Target, 13822_t:CDS:1 from Gigasporaceae: MEHLCEDMFFAALKDYQCEKYEASFEKFKKAAYKYIANSKYKDYAKYYLALHYKLGKPIKNDKKAYELFNEVTRAQSDSKYKDYAKYHLALHYKDIKNYKNAYDLFNQVAKSNSRYNDDAKYMLAKCYESGRGVGKDYKRAFDIYLDLLGGKSHYENSDKKYYNKELEDDVKFKLANCYSNGQGVAKDDNKAYQLYLDLSKSKKY

Starting nanobody, numbered sequentially along the chain: EVQLVESGGGLVQTGDSLRLSCAASGSDSTFVFMAWFRQAPGKQRELVARVKYSGSLDYADFAKVRFTISRDTAKQTVYLQMSSLRPEDTAVYYCAVYDLTNEYWGQGTQVTVSS

Predicted starting complex, target first:
């Protein structure tokens, strides 16, 4: 009985990874709601179902996405999906300008071992930079940005668990602005220039 | 330009302790990290431990229990306390620092652990 929910979840996940979103969506609905047996895979399926509603693939529904993410955060099972759901809830609160709740959830995810740990730290730094949900503090934003870059060396495998090149480039851009404007650190046009030069090789910048 | 001076390596026996030291000198640089790496014969260089700007620490799995990294920011010096040394720990140990522009490396200090 538990195996049926589990099997449906992994079948849905395979469809999701192959971008077969209609099939994935229907299978995640089945994994979340069809089976009577209590299973941790119901909560896992609710997480991906919420992603489907958030992304609009195939059907966008922000209210259902929010409700499902909340259900996942309240699940009794200890899983990585609780922290994943908290991150998406934090983004939702930011989008509706509830900055205090966004800050609080980003702070919780930043203290976790989640795949979103570095993303949440980046969002916290932006909260301090802008004074959203917390008092403005350029120094604290700078310190967080700097620490986000401190997890890489060219002699290390770049798979420090959840490596993200786009995030690294975003952080470098923020640091370059900090040095250029003297925000949280003494103004240093040479360091700003070198960071901007490095970013000129990026597709985004 | 940043220069790194490593010390504290040597020949020791299984179960011994060693303390490695690395002093950074040069311009007044803010270091994003200060770290120890090691390279055993025939193997790739690997992280041992790193202290980041905020004081946050990273350890390789093999080092978590037996090794301790620490930093004296006033002296721009990083230390690696190695305990319960094993023959598998035999390697050249390298100090590395990153200042947002360049990654600087020491010349390395040999640690040899005999049975």
């Amino acid at each position: 009985m538990e195996h049926l929910c589990e099997d449906m979840f992994f079948a849905a996940l395979k469809d999701y990874q192959c971008e077969k979103y209609e099939a994935s969506f229907e299978k995640f609905k089945k994994a979340a709601y069809k089976y009577i047996a209590n299973s941790k895979y119901k909560d896992y399926a609710k997480y991906y179902l919420a992603l489907h509603y958030k992304l609009g693939k195939p059907i966008k529904n922000d209210k259902k996405a929010y409700e499902l993410f909340n259900e996942v955060t309240r699940a009794q099972s200890d899983s990585k999906y609780k922290d994943y759901a908290k991150y998406h809830l934090a983004l939702h609160y930011k989008d509706i300008k509830n900055y205090k709740n966004a800050y609080d959830l980003f702070n919780q995810v930043a203290k976790s071992n989640s795949r979103y740990n570095d993303d949440a730290k980046y969002m916290l730094a932006k909260c301090y930079e802008s004074g959203r949900g917390v008092g403005k503090d350029y120094k604290r934003a700078f310190d967080i940005y700097l620490d986000l870059l401190g997890g890489k060396s060219h002699y290390e495998n770049s798979d420090k668990k959840y490596y993200n090149k786009e995030l690294e480039d975003d952080v470098k851009f923020k640091l370059a602005n900090c040095y250029s404007n003297g925000q949280g650190v003494a103004k240093d046009d040479n360091k700003a220039y070198q960071l901007y030069l490095d970013l000129s090789k990026s597709k985004k910048y | 330009e940043v220069q790194l001076v490593e010390s504290g390596g040597g020949l020791v026996q299984t179960g011994d302790s060693l303390r490695l030291s690395c002093a950074a000198s040069g311009s007044d640089s803010t270091f994003v990290f200060m770290a120890w790496f090691r390279q055993a014969p025939g193997k790739q260089r690997e992280l041992v431990a790193r202290v980041k700007y905020s004081g946050s620490l990273d350890y390789a799995d093999f080092a978590k229990v037996r090794f301790t990294i620490s930093r004296d920011t006033a002296k721009q010096t990083v230390y690696l306390q190695m305990s319960s040394l094993r023959p598998e720990d035999t390697a050249v140990y390298y100090c590395a620092v990153y200042d947002l522009t360049n990654e600087y490396w020491g010349q390395g200090t040999q640690v040899t652990v005999s049975s």

All structures and binding changes described here were predicted by computation, and none was measured.

## Trial 1

The swaps were T30N, R50H and E103A. Binder Thr30 grazed target Lys191, Arg50 hydrogen-bonded to the backbone of target Gly150 and formed a salt bridge with Glu156, and binder Glu103 hydrogen-bonded to target Ser153. Predicted affinity fell sharply, and the starting design remained the baseline. No reliable pose emerged, but losing several polar links together may have been costly.

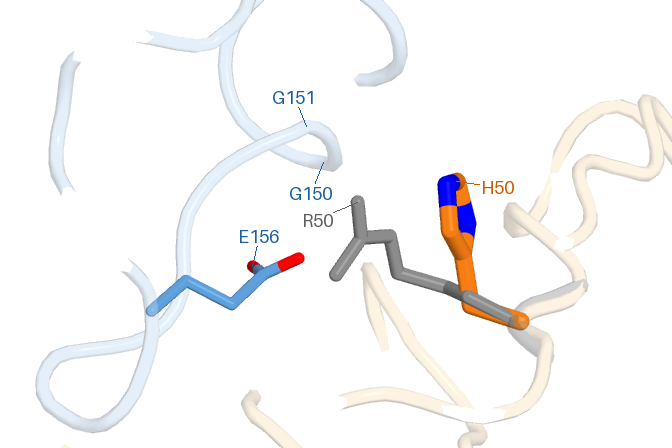
R50H overlaid on the baseline pose near target Gly150, Gly151 and Glu156, with the old side chain gray, the new one orange and target residues blue. In every panel, a dashed line is a polar contact in that particular model; a bond that most other predictions lack is treated as absent in the text.

## Trial 2

V32L, Y53L and S54V altered CDR1 and CDR2. Binder Val32 rested against target Leu146 and Leu149. Binder Tyr53 lay on target Asp143 and Leu146 and hydrogen-bonded to Lys139, while both it and Ser54 hydrogen-bonded to target Asp147. The set was dropped after a large decrease in predicted affinity. The binder could not be placed reliably, perhaps partly because valine lacks serine's hydroxyl for Asp147.

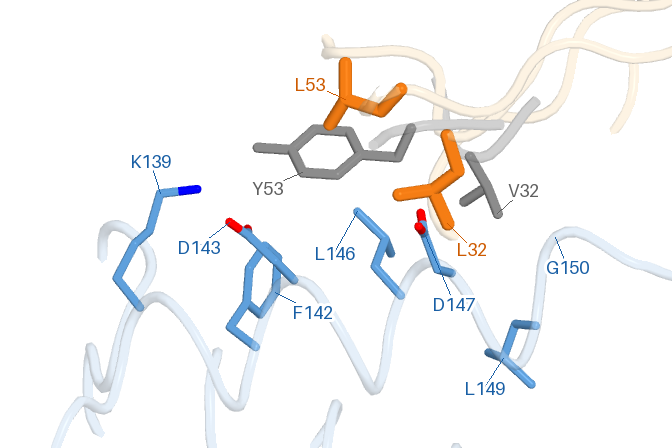
Y53L and V32L overlaid on the baseline pose near target Leu146, Asp147 and Leu149.

## Trial 3

Y53K and S54K replaced the binder pair bonded to target Asp147, and L100Y replaced a CDR3 leucine touching target Leu146 and Tyr179. Predicted affinity fell steeply, leaving the baseline unchanged. With no dependable pose, the cause was unclear, although nearby target aspartates evidently did not guarantee a benefit from added lysines.

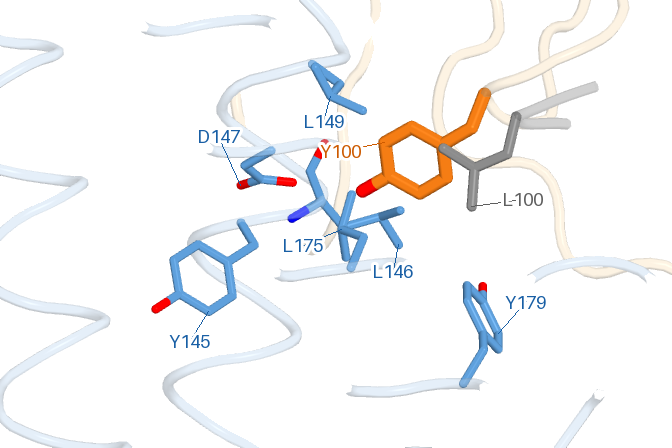
L100Y overlaid on the baseline pose near target Leu146, Leu149 and Tyr179.

## Trial 4

V32K, Y53M and S54V changed the binder residues facing target Leu146, Asp147 and Leu149. A large decrease in predicted affinity ruled them out. The pose was again uncertain. A charge beside the target leucines and the missing serine hydroxyl were both plausible causes.

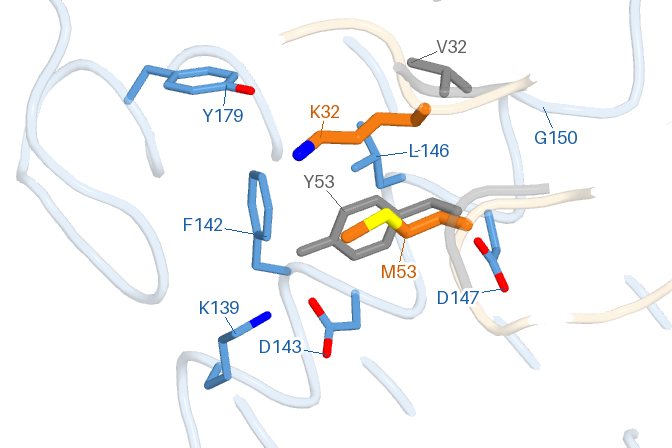
V32K and Y53M overlaid on the baseline pose near target Asp143, Leu146 and Asp147.

## Trial 5

F33A shortened a CDR1 residue lying on target Gly150 and Ser153, and Y53L removed the ring beside target Leu146. Predicted affinity rose, and this variant became the baseline. Binder Ala33 still touched target Gly150, and Leu53 touched target Leu146. The pose shifted, bringing binder Lys52 into a salt bridge with target Asp147 and Leu100 against target Lys191. The smaller side chains may have let the binder settle more favorably.

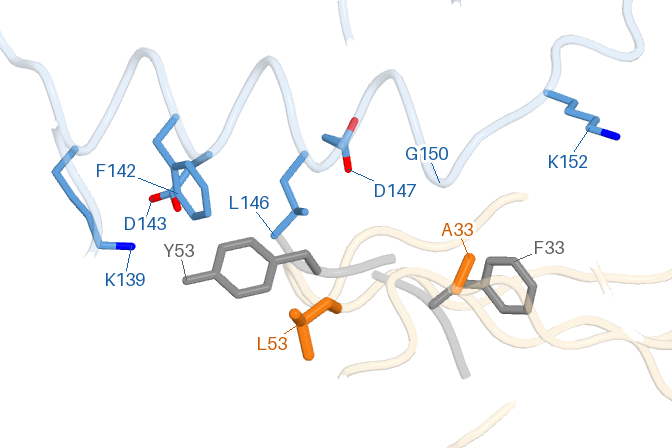
Y53L and F33A near target Leu146, Asp147 and Gly150.

## Trial 6

Y98K and E103D both lay in CDR3. Binder Tyr98 only brushed target Lys152, with which Glu103 now formed a salt bridge. The pair increased predicted affinity and was carried forward. Binder Lys98 formed a salt bridge with target Glu168 and hydrogen-bonded to the Leu149 backbone, while binder Asp103 settled against target Tyr155. A long, positive side chain seemed well suited to reaching both an acid and a backbone carbonyl.

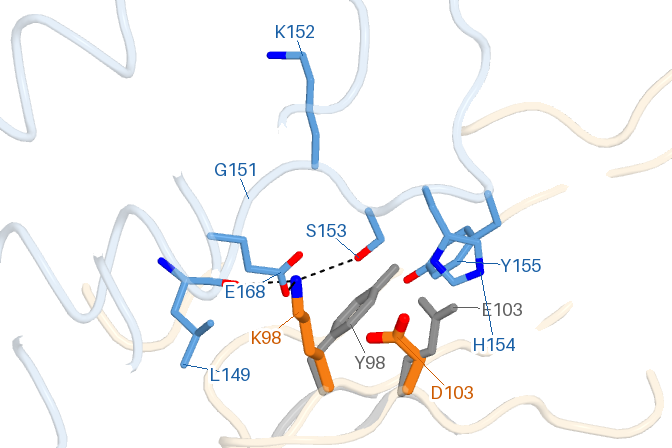
Y98K and E103D near target Leu149, Lys152, Tyr155 and Glu168.

## Trial 7

K98Y replaced the lysine linked to target Leu149 and Glu168, and D99N changed a residue that grazed Leu149. Predicted affinity decreased, so the baseline stood. Binder Tyr98 merely skimmed target Ser153 and His154, and Asn99 made no lasting contact. Together with the previous trial, this pointed to the value of the lysine's polar links, although neither trial changed it alone.

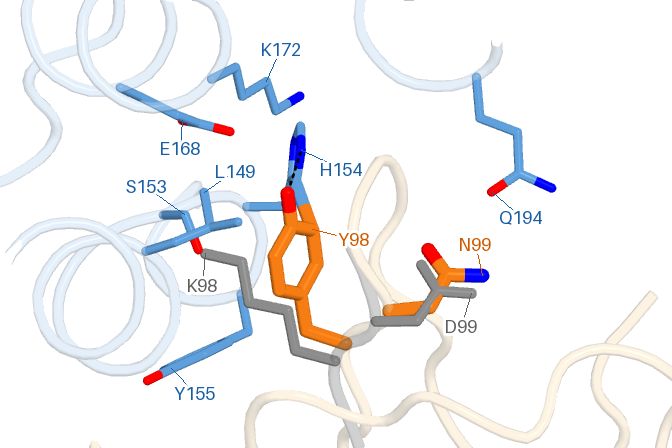
K98Y and D99N near target Leu149, Ser153, His154 and Glu168.

## Trial 8

R50L removed the arginine that touched target Gly151 and paired with Glu156, and T101V changed a threonine against target Leu195 and Asp198. Predicted affinity was essentially unchanged, and neither swap was kept. Binder Leu50 lay against target Lys152 and Tyr155, while Val101 preserved the threonine's contacts. New packing may have offset the lost salt bridge, which appeared dispensable here.

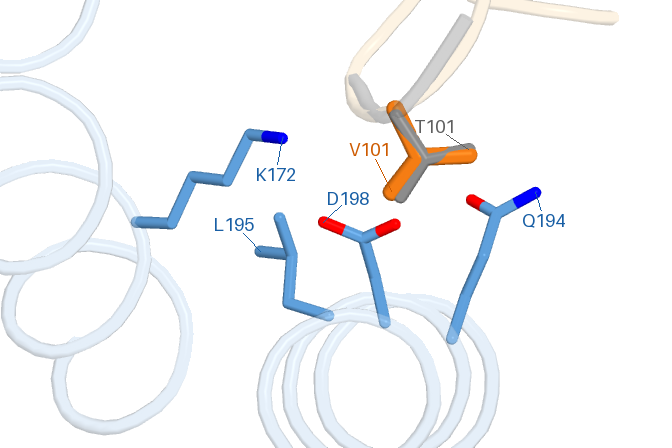
T101V near target Leu195 and Asp198.

## Trial 9

The swaps were T30V, L53Y and D99T, at binder residues that only lightly touched target Lys191, Leu146 and Leu149, respectively. Predicted affinity rose, and all three entered the baseline. Binder Val30 packed against target Lys191, and the restored Tyr53 lay on target Leu146. The backbones of binder Tyr53 and Ser54 hydrogen-bonded to target Asp147, although Lys52 lost its salt bridge there. Binder Thr99 made no persistent contact. Better packing and a better-seated CDR2 probably contributed.

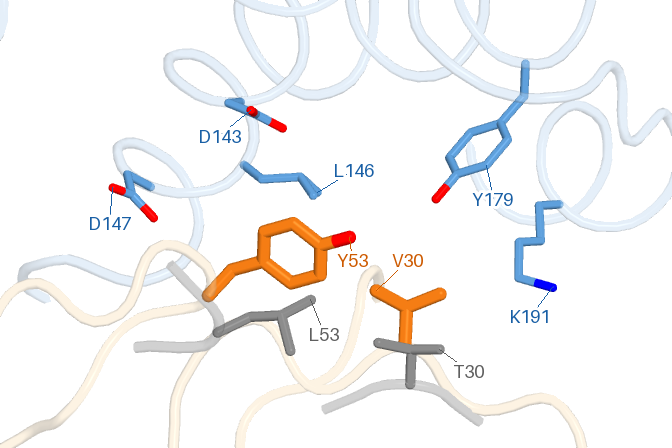
L53Y and T30V near target Leu146, Asp147 and Lys191.

## Trial 10

V30I enlarged the residue on target Lys191, and V32A shrank the one on target Leu149 and Gly150. With little change in predicted affinity, the baseline was retained. Binder Ile30 reached target Leu146 as well as Lys191, and Ala32 touched target Leu146 and Leu149. This patch appeared to tolerate a modest redistribution of nonpolar bulk.

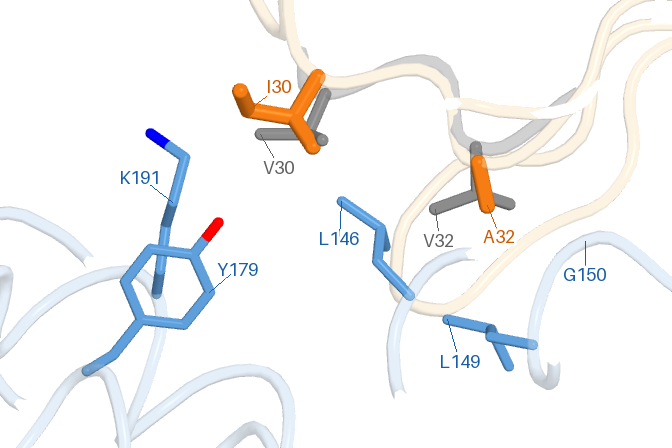
V32A and V30I near target Leu146, Leu149 and Lys191.

## Trial 11

V30R, A33F and S56Y enlarged binder residues that touched target Lys191, touched Gly150 and grazed Asp147, respectively. Predicted affinity fell sharply, and the swaps were discarded. Binder Arg30 placed a positive charge near target Lys191, which was probably repulsive. Binder Phe33 and Tyr56 gained no new partners for their extra bulk, and Val32 lost contact with target Gly150.

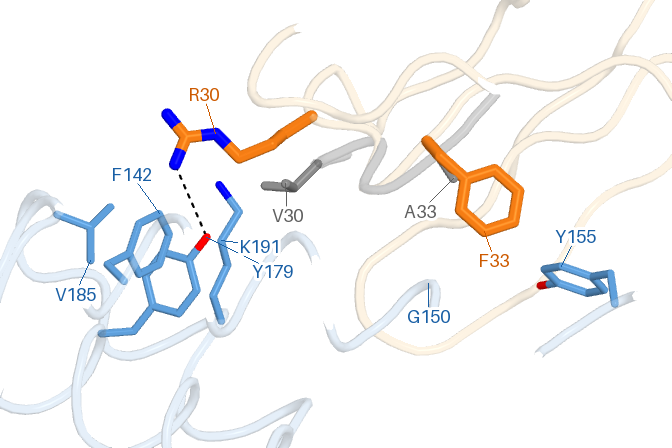
V30R and A33F near target Gly150 and Lys191.

## Trial 12

V30L and V32Y replaced the valines resting on target Lys191 and on Leu149 and Gly150. The result was a large decrease in predicted affinity, and the baseline stayed. Binder Leu30 scarcely reached target Lys191. Binder Tyr32 touched target Leu146 and Leu149 and hydrogen-bonded to Tyr179. However, the backbone bonds from binder Tyr53 and Ser54 to target Asp147 disappeared, as did the bond from Lys98 to target Leu149. The ring may have displaced the neighboring loops.

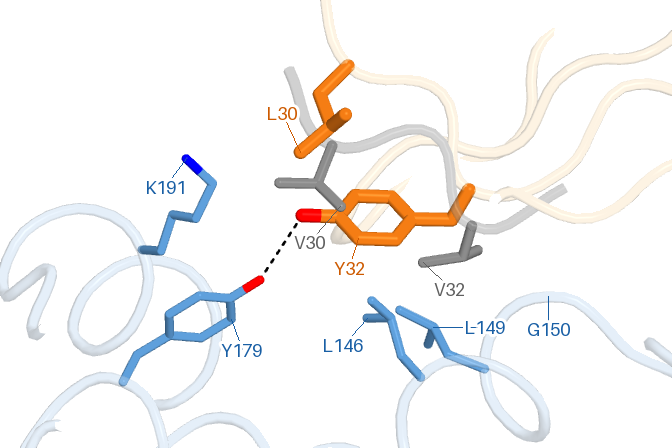
V32Y and V30L near target Leu146, Leu149, Tyr179 and Lys191.

## Trial 13

L100F changed the leucine against target Tyr179, Lys191 and Leu195, and D103E lengthened the aspartate hydrogen-bonded to target Tyr155. Predicted affinity fell, and both were set aside. Binder Phe100 additionally reached target Leu146 and Leu149, but Glu103 only brushed the target loop around Tyr155. Binder Lys98 also lost a hydrogen bond to target Ser153, and Thr101 left target Leu195. The extra packing apparently did not make up for these losses.

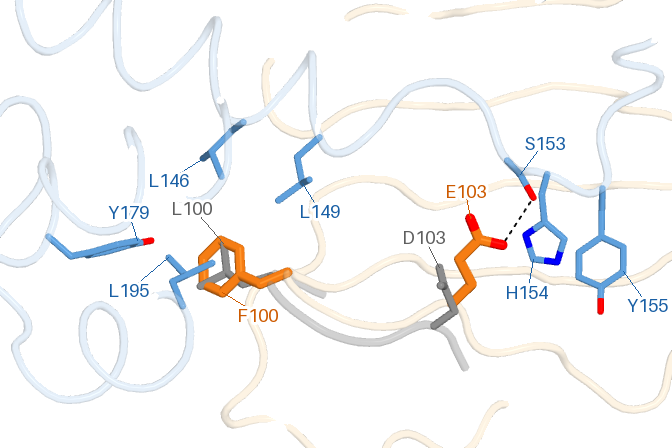
L100F and D103E near target Leu146, Tyr155, Tyr179 and Leu195.

## Trial 14

V32I enlarged the valine on target Leu149 and Gly150, and Y53T replaced the tyrosine contacting target Leu146 and Asp147. Predicted affinity decreased, so neither was adopted. Binder Ile32 added contact with target Leu146, which Thr53 hardly reached. Binder positions 53 and 54 lost their backbone bonds to target Asp147, although Lys52 regained its salt bridge. Threonine was probably too short to stand in for the ring.

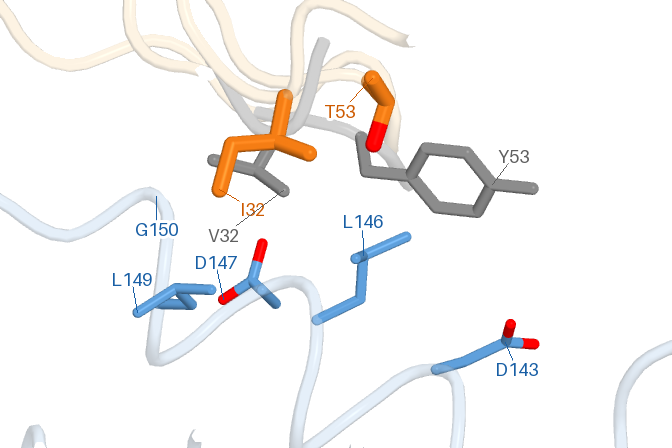
V32I and Y53T near target Leu146, Asp147 and Leu149.

## Trial 15

R50G removed the side chain linked to target Gly150, Gly151 and Glu156, and L100K changed the leucine against target Tyr179, Lys191 and Leu195. Predicted affinity fell steeply, and the baseline was kept. No trustworthy pose was found. Glycine could supply neither arginine's bonds nor leucine's packing, and the new lysine would have brought a like charge to a largely nonpolar site beside target Lys191.

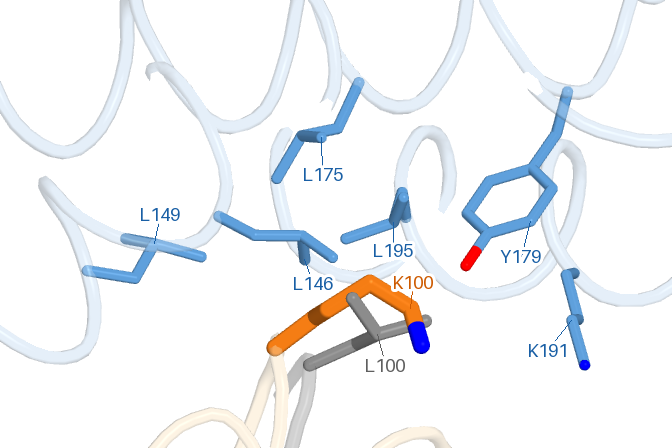
L100K overlaid on the baseline pose near target Tyr179, Lys191 and Leu195.

## Final design and target preferences

The best design came from trial 9 and carried T30V, F33A, Y98K, D99T and E103D. Its modelled interface was confident, and its predicted affinity was far above that of the start.

Final sequence: EVQLVESGGGLVQTGDSLRLSCAASGSDSVFVAMAWFRQAPGKQRELVARVKYSGSLDYADFAKVRFTISRDTAKQTVYLQMSSLRPEDTAVYYCAVKTLTNDYWGQGTQVTVSS

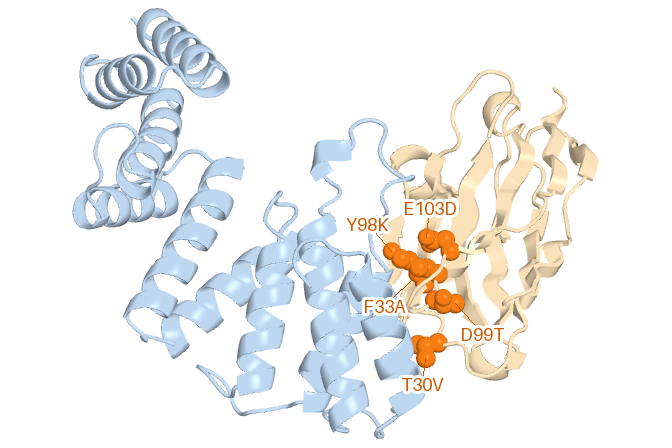
The final complex, with the target pale blue, the binder pale orange and side chains that differ from the start as orange spheres.

Because swaps were always combined, the preferences at single positions remain inferences. Against the target's helices, the predictions favored compact nonpolar binder residues: valine or isoleucine at 30 on Lys191, valine or alanine at 32 on Leu149, alanine at 33 on Gly150, and leucine at 100 among Tyr179, Lys191 and Leu195. Threonine or valine at 101 suited target Leu195 and Asp198.

The favored polar anchors were binder Tyr53 and Ser54 on target Asp147, Lys98 on target Glu168, Ser153 and the Leu149 backbone, and Asp103 on target Tyr155. Binder position 50 accepted arginine for a salt bridge to target Glu156 or leucine for packing, while framework Phe37 and Trp105 lay against target Tyr155.

The predictions disfavored designs with positive charge near target Lys191, added aromatic bulk at binder positions 32, 33 or 100, or no serine at 54. Extra packing was not enough when the surrounding hydrogen bonds were lost.